Engineer: The target is an ESX-1 secretion-associated protein from Streptosporangium.

Target sequence: MERVLGVDEGSYITAAKALKEAADSFGQHTDALLAAIAGGGRSPWGIGVIGLAMDEVNERLGQACHHVRHNLDTTCEALLTTADHHADTRLVITDAMRALGREPENG

Starting minibinder: MEEHLRRLETIKNDLETLYSLAESIRDNTRDDRVSSAASTLMRDIEDMYSKAEDSERVTRIMMA

Modelled complex:
């Protein structure tokens, strides 16, 4: 049994939607982590040499989360837009072939 | 569609960096709430990485 249709627009849309749902969960848990780190008004790793290093790690985490959230949002939107455009193009070509031949599979 | 593959690769690279940062936070705090939230985020990162790979695979198939 050959599964060709399972790797076309449907599979593309399904993969993009799964990534977007994971991105939404990631965003919520990012916010929870950053709030927990900030929550007591004191650093959860203390002060001193280790605390300074972890403050830098936390700053880098925030920057990385911001970049990832933005890139995910942009990429998921682009993937879904491409899927819609691809489906529309296929319909136009199919209609044109039908108008020209009436019955395109007369082999 | 080549641009989509570049975006997904960039995302995967960023996720690797973020995983390492979250791991450092998990391992260097005594606050159970912070540690637990970091662990939860790490699971999300693994899931997103897998889903980005899925998107890359189907994108390459559509490009063929």
């Amino acid at each position: 049994m050959e599964r060709v249709l399972g790797v076309d627009e449907g599979s593309y849309i399904t993969a993009a939607k799964a990534l977007k749902e994971a991105a939404d969960s990631f965003g919520q848990h990012t916010d929870a982590l950053l709030a927990a780190i900030a929550g007591g008004g004191r650093s959860p790793w203390g002060i001193g040499v280790i605390g300074l290093a972890m403050d830098e790690v936390n700053e880098r985490l925030g920057q990385a989360c911001h970049h990832v959230r933005h890139n995910l949002d942009t990429t998921c939107e682009a993937l879904l837009t491409t899927a819609d455009h691809h489906a529309d193009t296929r319909l136009v070509i199919t209609d044109a072939m039908r108008a020209l031949g009436r019955e395109p599979e007369n082999g | 569609m080549e641009e989509h593959l570049r975006r997904l690769e960039t995302i995967k690279n960023d996720l690797e960096t973020l995983y390492s940062l979250a791991e450092s936070i998990r391992d260097n705090t005594r606050d159970d709430r912070v540690s637990s939230a970091a662990s939860t985020l790490m699971r999300d990162i693994e899931d997103m990485y897998s889903k980005a790979e899925d998107s890359e695979r189907v994108t390459r198939i559509m490009m063929a």

Analyst: All structures and binding outcomes here are predictions, with no experimental affinity measurements behind them.

Engineer: The first round changes the binder from S to I at position 24 and from I to R at position 61. What happens?

Analyst: The modelled interface improves, and this design becomes the reference. In the binder's first helix, S24 only grazes the target's M54 and V57, whereas the larger, nonpolar I24 rests against both. In its second helix, R61 trades a contact with target V7 for a salt bridge to D8. Both suit their surroundings, so either could be responsible.

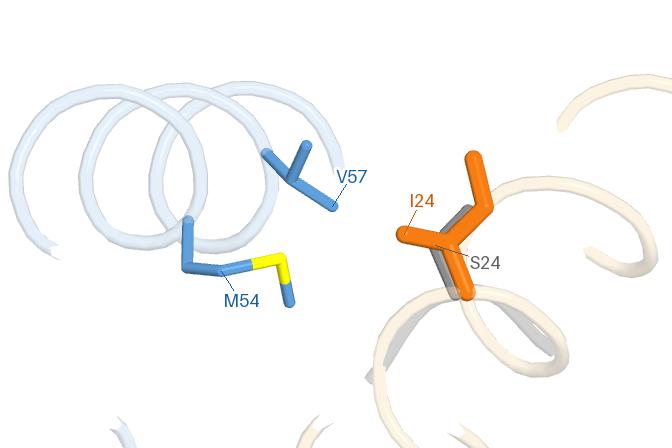
S to I at position 24 beside target M54 and V57, with the old side chain gray, the new one orange and target residues blue. Only one of the repeated predictions is pictured each time, with dashes for its possible hydrogen bonds; the discussion ignores those that don't recur across predictions.

Engineer: What about N to I at position 28, A to M at 38 and R to L at 61?

Analyst: That design ranks lower, so the reference stays. Binder I28 touches target M54 just as asparagine does, and M38 reaches the target's L33 and L61. However, position 61 gives up its salt bridge, and binder I24 loses M54. Extra nonpolar bulk brings no net benefit here, though no single cause stands out.

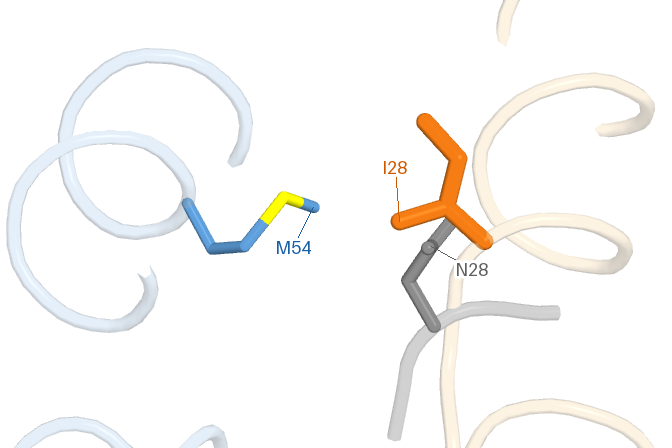
N to I at position 28, with target M54.

Engineer: Next come A to F at position 52 and S to R at 55, both in the second helix.

Analyst: Predicted binding is much weaker, and both are discarded. Binder F52 reaches the target's L19 and L72, but R55 only brushes S11, Y12, A15 and L79. That mostly nonpolar patch offers arginine no countercharge, and the added bulk of both replacements may disturb the fit nearby.

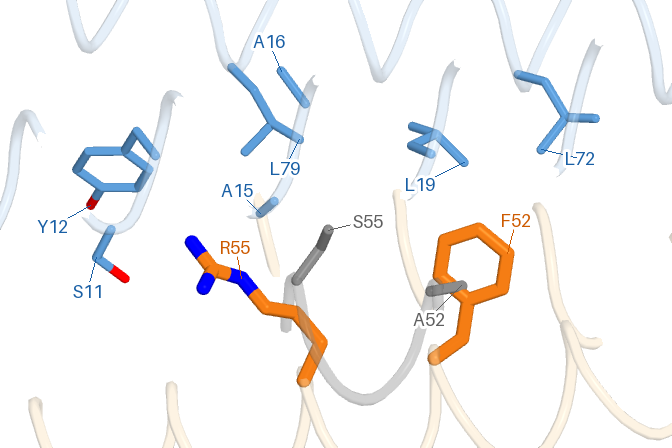
S to R at position 55 and A to F at 52, with target residues including Y12, A15, L19, L72 and L79.

Engineer: How does it fare with N to K at position 28, I to W at 45 and M to N at 62?

Analyst: The modelled interface deteriorates sharply, so none is kept. Binder K28 still meets target M54, but W45, despite its size, makes less contact with target F26 than isoleucine does. Binder N62 leaves the target's E9, Y12 and H86 for V7 and a hydrogen bond to the D8 backbone. Weaker coverage of the two aromatic rings plausibly contributes.

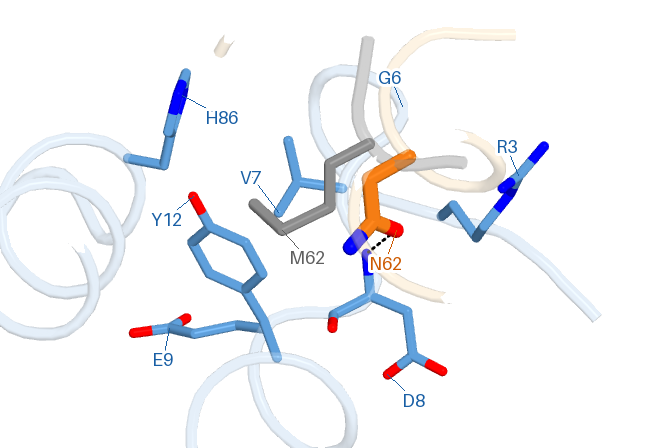
M to N at position 62, with target residues including V7, D8, E9, Y12 and H86.

Engineer: And R to K at position 7 with T to I at 59?

Analyst: The pair is predicted to be harmless but no help, leaving the reference unchanged. Binder K7 keeps the positive charge and the contact with target T75. I59 lies against target Y12, as threonine does.

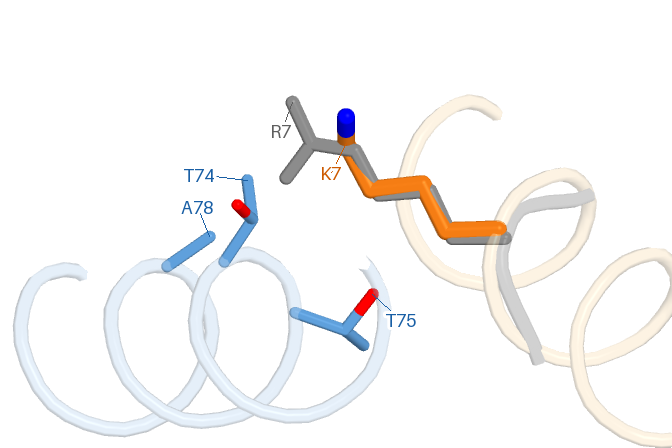
R to K at position 7, with target T74, T75 and A78.

Engineer: Suppose we take L to K at position 18, L to F at 41 and R to E at 61.

Analyst: It ranks far lower and is dropped. The prediction cannot place this binder reliably, so there are no new contacts to interpret. In the reference, binder L18 sits among the target's F26, L61, A64, C65 and V68, while L41 meets F26, H29 and T30. Burying lysine in that greasy site is a likely problem, although the rigid ring at 41 or the charge reversal near target D8 could contribute.

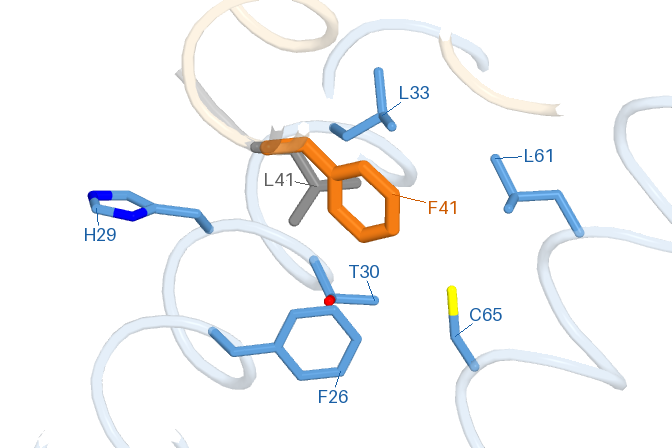
L to F at position 41, with target residues including F26, H29, T30 and L33.

Engineer: What follows from T to Y at position 17, S to M at 55 and T to I at 59?

Analyst: This design is predicted to bind more tightly, and all three enter the reference. Binder Y17 reaches target A64, where threonine has no lasting contact. M55 settles against the target's Y12, A15, A16 and L79, a patch serine hardly reaches, and its flexible, nonpolar chain seems well suited there. I59 stays on Y12. Its earlier neutral showing points toward the other two replacements.

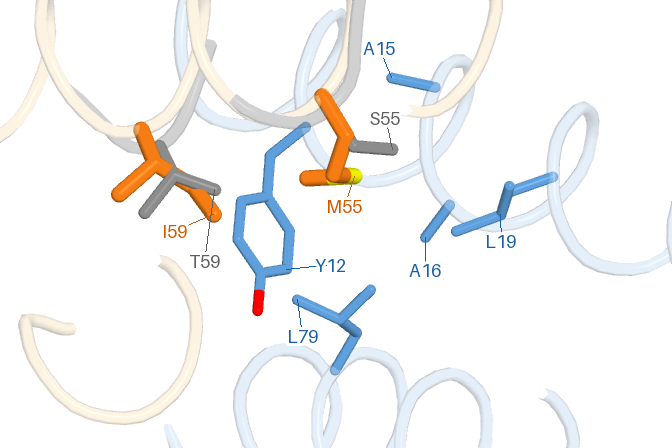
S to M at position 55 and T to I at 59, with target Y12, A15, A16, L19 and L79.

Engineer: Now H to N at position 4 and R to W at 61.

Analyst: Predicted binding is weaker, so neither carries forward. Near the start of the first helix, binder N4 preserves histidine's hydrogen bond to target T82 and its contact with L79, but loses A78. W61 finds no stable partner, though arginine itself only skims target D8 in this reference. The smaller footprint at 4 or an exposed tryptophan may be the cost.

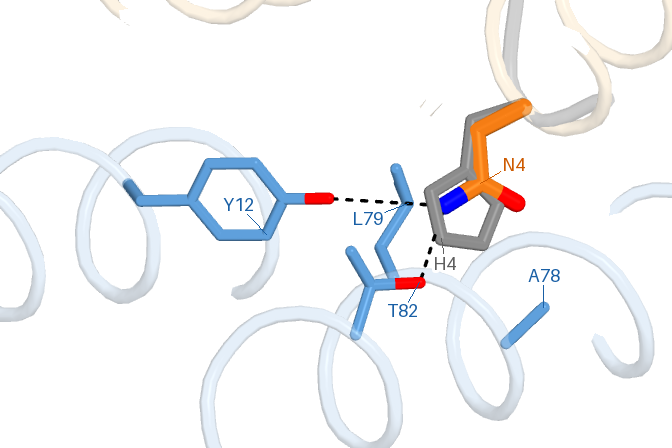
H to N at position 4, with target Y12, A78, L79 and T82.

Engineer: What do L to K at position 21, R to M at 30 and I to L at 45 do?

Analyst: Together they are predicted to be very harmful and are set aside. Binder K21 remains against the target's V57 and L61 but loses R60. M30, in the loop between the binder's helices, keeps the backbone hydrogen bond to target P44, and L45 still meets F26. I suspect the lysine, which puts positive charge beside nonpolar residues and near an arginine.

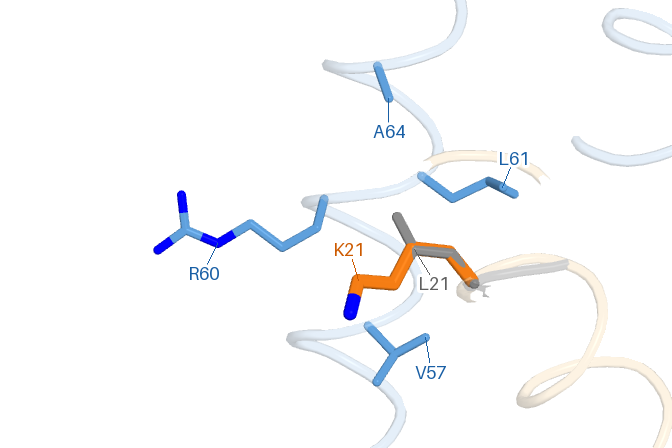
L to K at position 21, with target V57, R60, L61 and A64.

Engineer: Consider L to I at position 18, A to L at 37 and V to F at 58.

Analyst: The ranking is about level, and the reference stands. Binder I18 retains leucine's partners and adds target V68. L37 extends from target L33 to A32, and F58 adds A15 to S11 and Y12. Meanwhile, binder D44 loses its hydrogen bond to target S25. These nonpolar replacements appear tolerated, but broader contact brings no net gain.

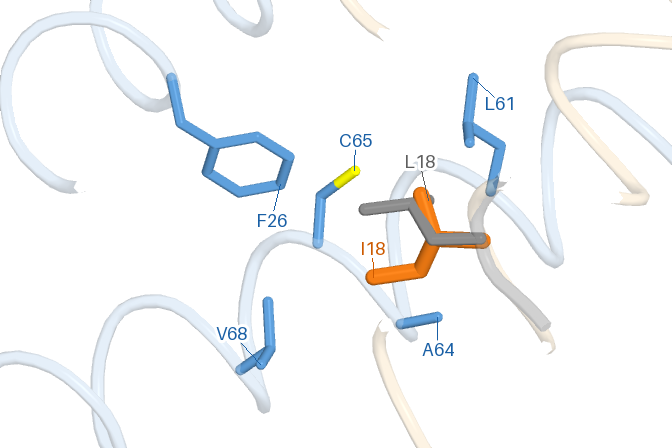
L to I at position 18, with target F26, L61, A64, C65 and V68.

Engineer: How about H to V at position 4, R to Y at 7 and A to F at 22?

Analyst: The design is predicted to bind much more weakly, so we keep the reference. Binder V4 cannot make histidine's hydrogen bond to target T82 and also loses A78, which Y7 now touches along with T75. F22 pushes in among the target's F26, L33, L61 and C65, while binder L18 loses target L61. The missing bond and crowding at the center are both plausible causes.

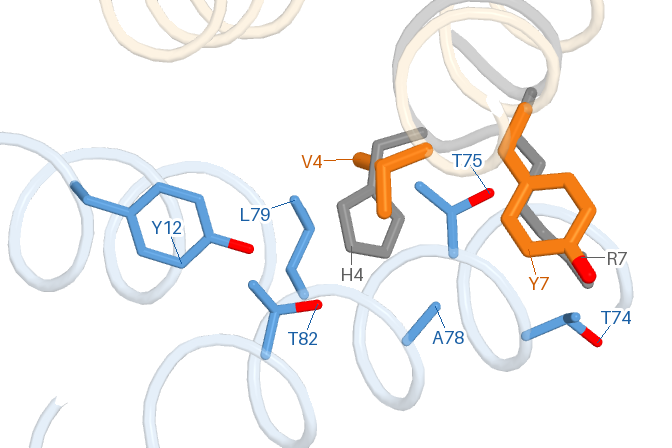
H to V at position 4 and R to Y at 7, with target residues including T75, A78, L79 and T82.

Engineer: This round has Y to T at position 17, L to M at 41 and V to I at 58.

Analyst: Predicted binding is essentially unchanged, and none is adopted. Binder T17 gives up target A64, and I58 keeps valine's partners. M41 holds target F26 and exchanges H29 for T30, L33 and C65. Tyrosine at 17 therefore looks dispensable, unless the methionine makes up for it.

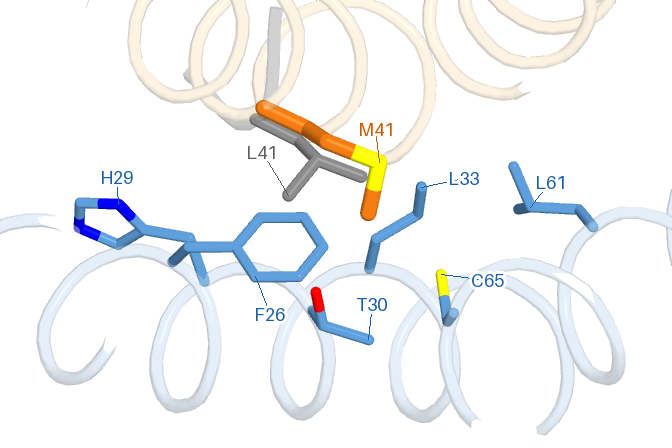
L to M at position 41, with target F26, H29, T30, L33, L61 and C65.

Engineer: What is the result of L to I at position 21, V to Q at 34 and M to E at 55?

Analyst: The modelled interface deteriorates, and the reference holds. Binder I21 loses target V57, while Q34 keeps valine's contacts and adds a hydrogen bond to the backbone of target A36. E55 touches the same residues as methionine, but brings a carboxylate into a largely nonpolar patch. Shedding water there is probably costly, although this round does not isolate that effect.

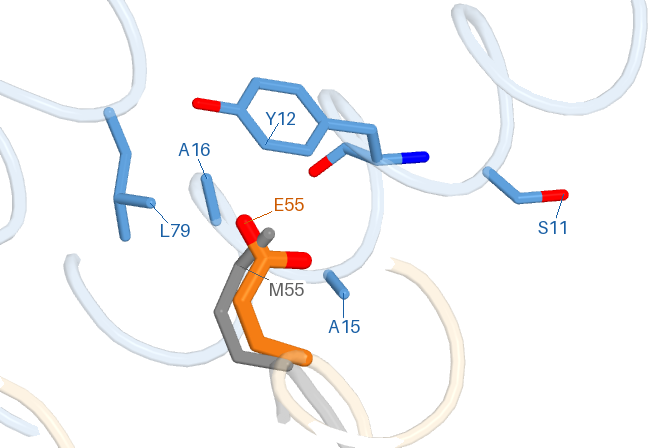
M to E at position 55, with target S11, Y12, A15, A16 and L79.

Engineer: Take D to S at position 31, V to I at 34 and R to E at 61.

Analyst: They are predicted to be harmless overall, with no gain to carry forward. In the binder's loop, S31 loses a faint contact with target P44. I34, branched like valine, keeps the target's A36, I37 and P44. E61 has no persistent partner, which suggests this reference depends little on a positive charge there.

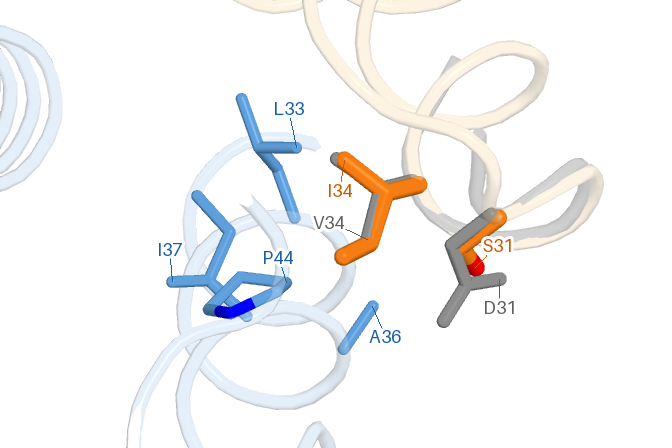
V to I at position 34 and D to S at 31, with target L33, A36, I37 and P44.

Engineer: And V to L at position 34 with I to V at 59?

Analyst: That pair ranks lower and is left out. Binder V59 still touches target Y12, and L34 adds target W45 to valine's partners. However, binder T29 loses its hydrogen bond to the target's P44 backbone, and I25 loses I37. Leucine branches farther from the backbone than valine or isoleucine, and may nudge the neighboring loop out of place.

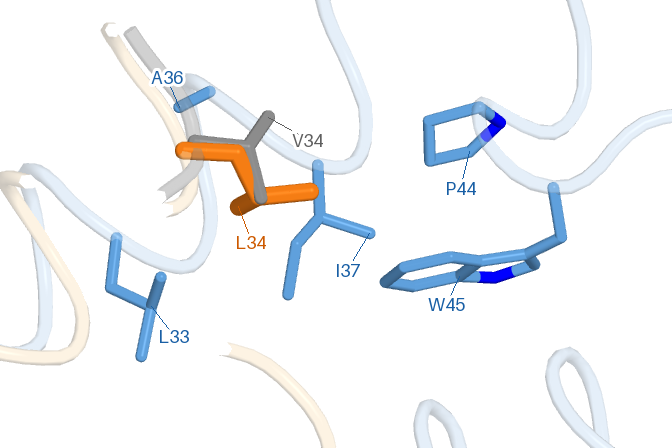
V to L at position 34, with target L33, A36, I37, P44 and W45.

Engineer: What comes of R to K at position 7, R to F at 30 and M to A at 48?

Analyst: Predicted binding is stronger, making this the new reference. Binder F30 keeps the backbone bond to target P44 and adds an aromatic contact with W45. A48 gives up methionine's contacts with the target's F26 and L72, only grazing L19 and A22, and K7 loosens from T75. Yet binder L8 and L15 now meet target T75 and V68, respectively. The new ring may help, or less bulk at 48 may let the helices settle.

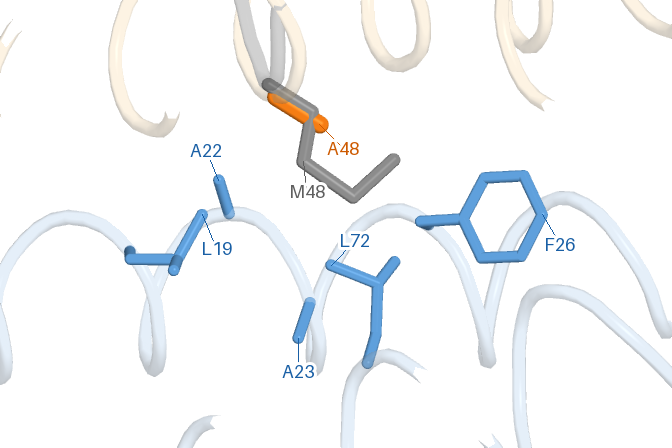
M to A at position 48, with target L19, A22, A23, F26 and L72.

Engineer: Next are K to S at position 7, A to I at 37 and M to Y at 55.

Analyst: The modelled interface deteriorates badly, so all three are dropped. Binder S7 touches target T75, I37 adds A32, and Y55 adds L19 to methionine's partners. Elsewhere, binder D14 loses its hydrogen bond to target H67, V34 loses P44, and D44 has less contact with H29. Such scattered losses suggest a shifted fit, perhaps because tyrosine is too bulky and rigid for its site.

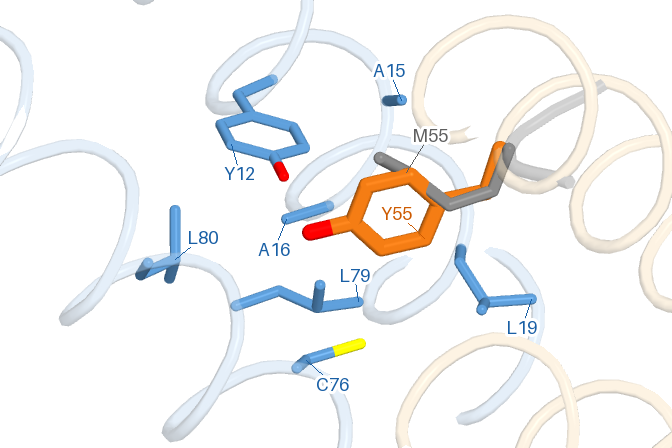
M to Y at position 55, with target residues including Y12, A15, A16, L19 and L79.

Engineer: How do D to N at position 31 and V to F at 34 compare?

Analyst: They are predicted to be harmful, and the reference remains. Binder N31 loses aspartate's light touch on target P44. F34 reaches target W45, but binder T29 and F30 both lose their hydrogen bonds to the P44 backbone. As with leucine, reaching W45 from position 34 seems to disrupt the loop pairing.

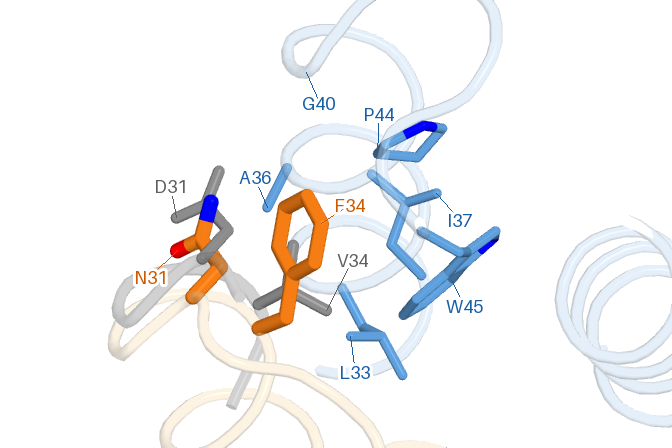
V to F at position 34 and D to N at 31, with target residues including A36, I37, P44 and W45.

Engineer: What about D to N at position 14 and R to A at 61?

Analyst: The ranking hardly moves, so neither is retained. Binder N14 stays against target V68 and switches its hydrogen bond from H67 to N71. A61 gives up the salt bridge to target D8, again suggesting that this peripheral charge pair is optional.

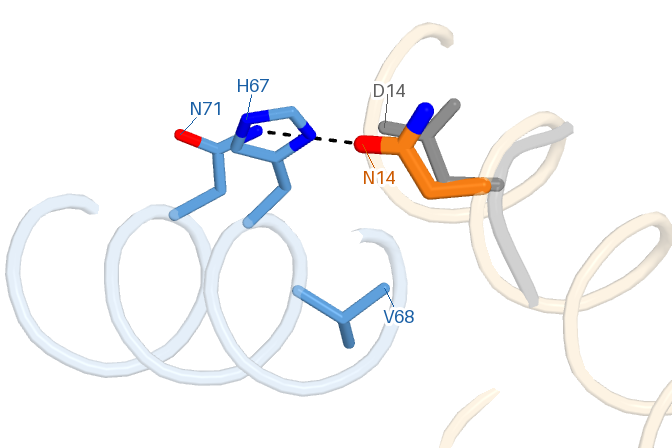
D to N at position 14, with target H67, V68 and N71.

Engineer: Which design is best overall?

Analyst: The reference from round 16 ranks far higher than the start and has a confidently predicted interface. It carries K7, Y17, I24, F30, A48, M55, I59 and R61.

Final sequence: MEEHLRKLETIKNDLEYLYSLAEIIRDNTFDDRVSSAASTLMRDIEDAYSKAEDMERVIRRMMA

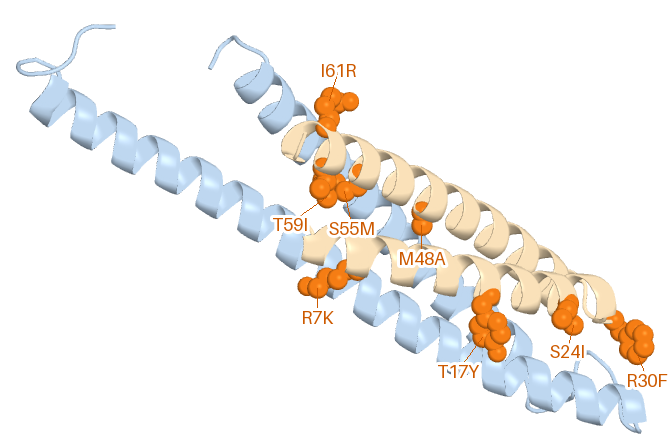
The final complex, with the target pale blue, the binder pale orange and side chains that differ from the start as orange spheres.

Engineer: So what does this target want from a binder?

Analyst: The predictions favor a nonpolar center, with aliphatic side chains at binder positions 18, 21, 41 and 45 covering the target's F26 and L61. They favor binder I24 against target M54 and V57, and flexible M55 in the patch beside Y12 and L79, with alanine sufficient at 48. At the loop end, they favor valine or isoleucine at binder position 34, F30 against target W45, and intact hydrogen bonds to the P44 backbone. The best design also keeps binder H4 bonded to target T82, and D44 to S25 and H29, while position 61 is more forgiving.

They disfavor charges at binder positions 18, 21 and 55, and large rings at 22, 34, 45, 52 and 55, even where these add contacts. Because the replacements come in groups, each of these preferences remains an inference.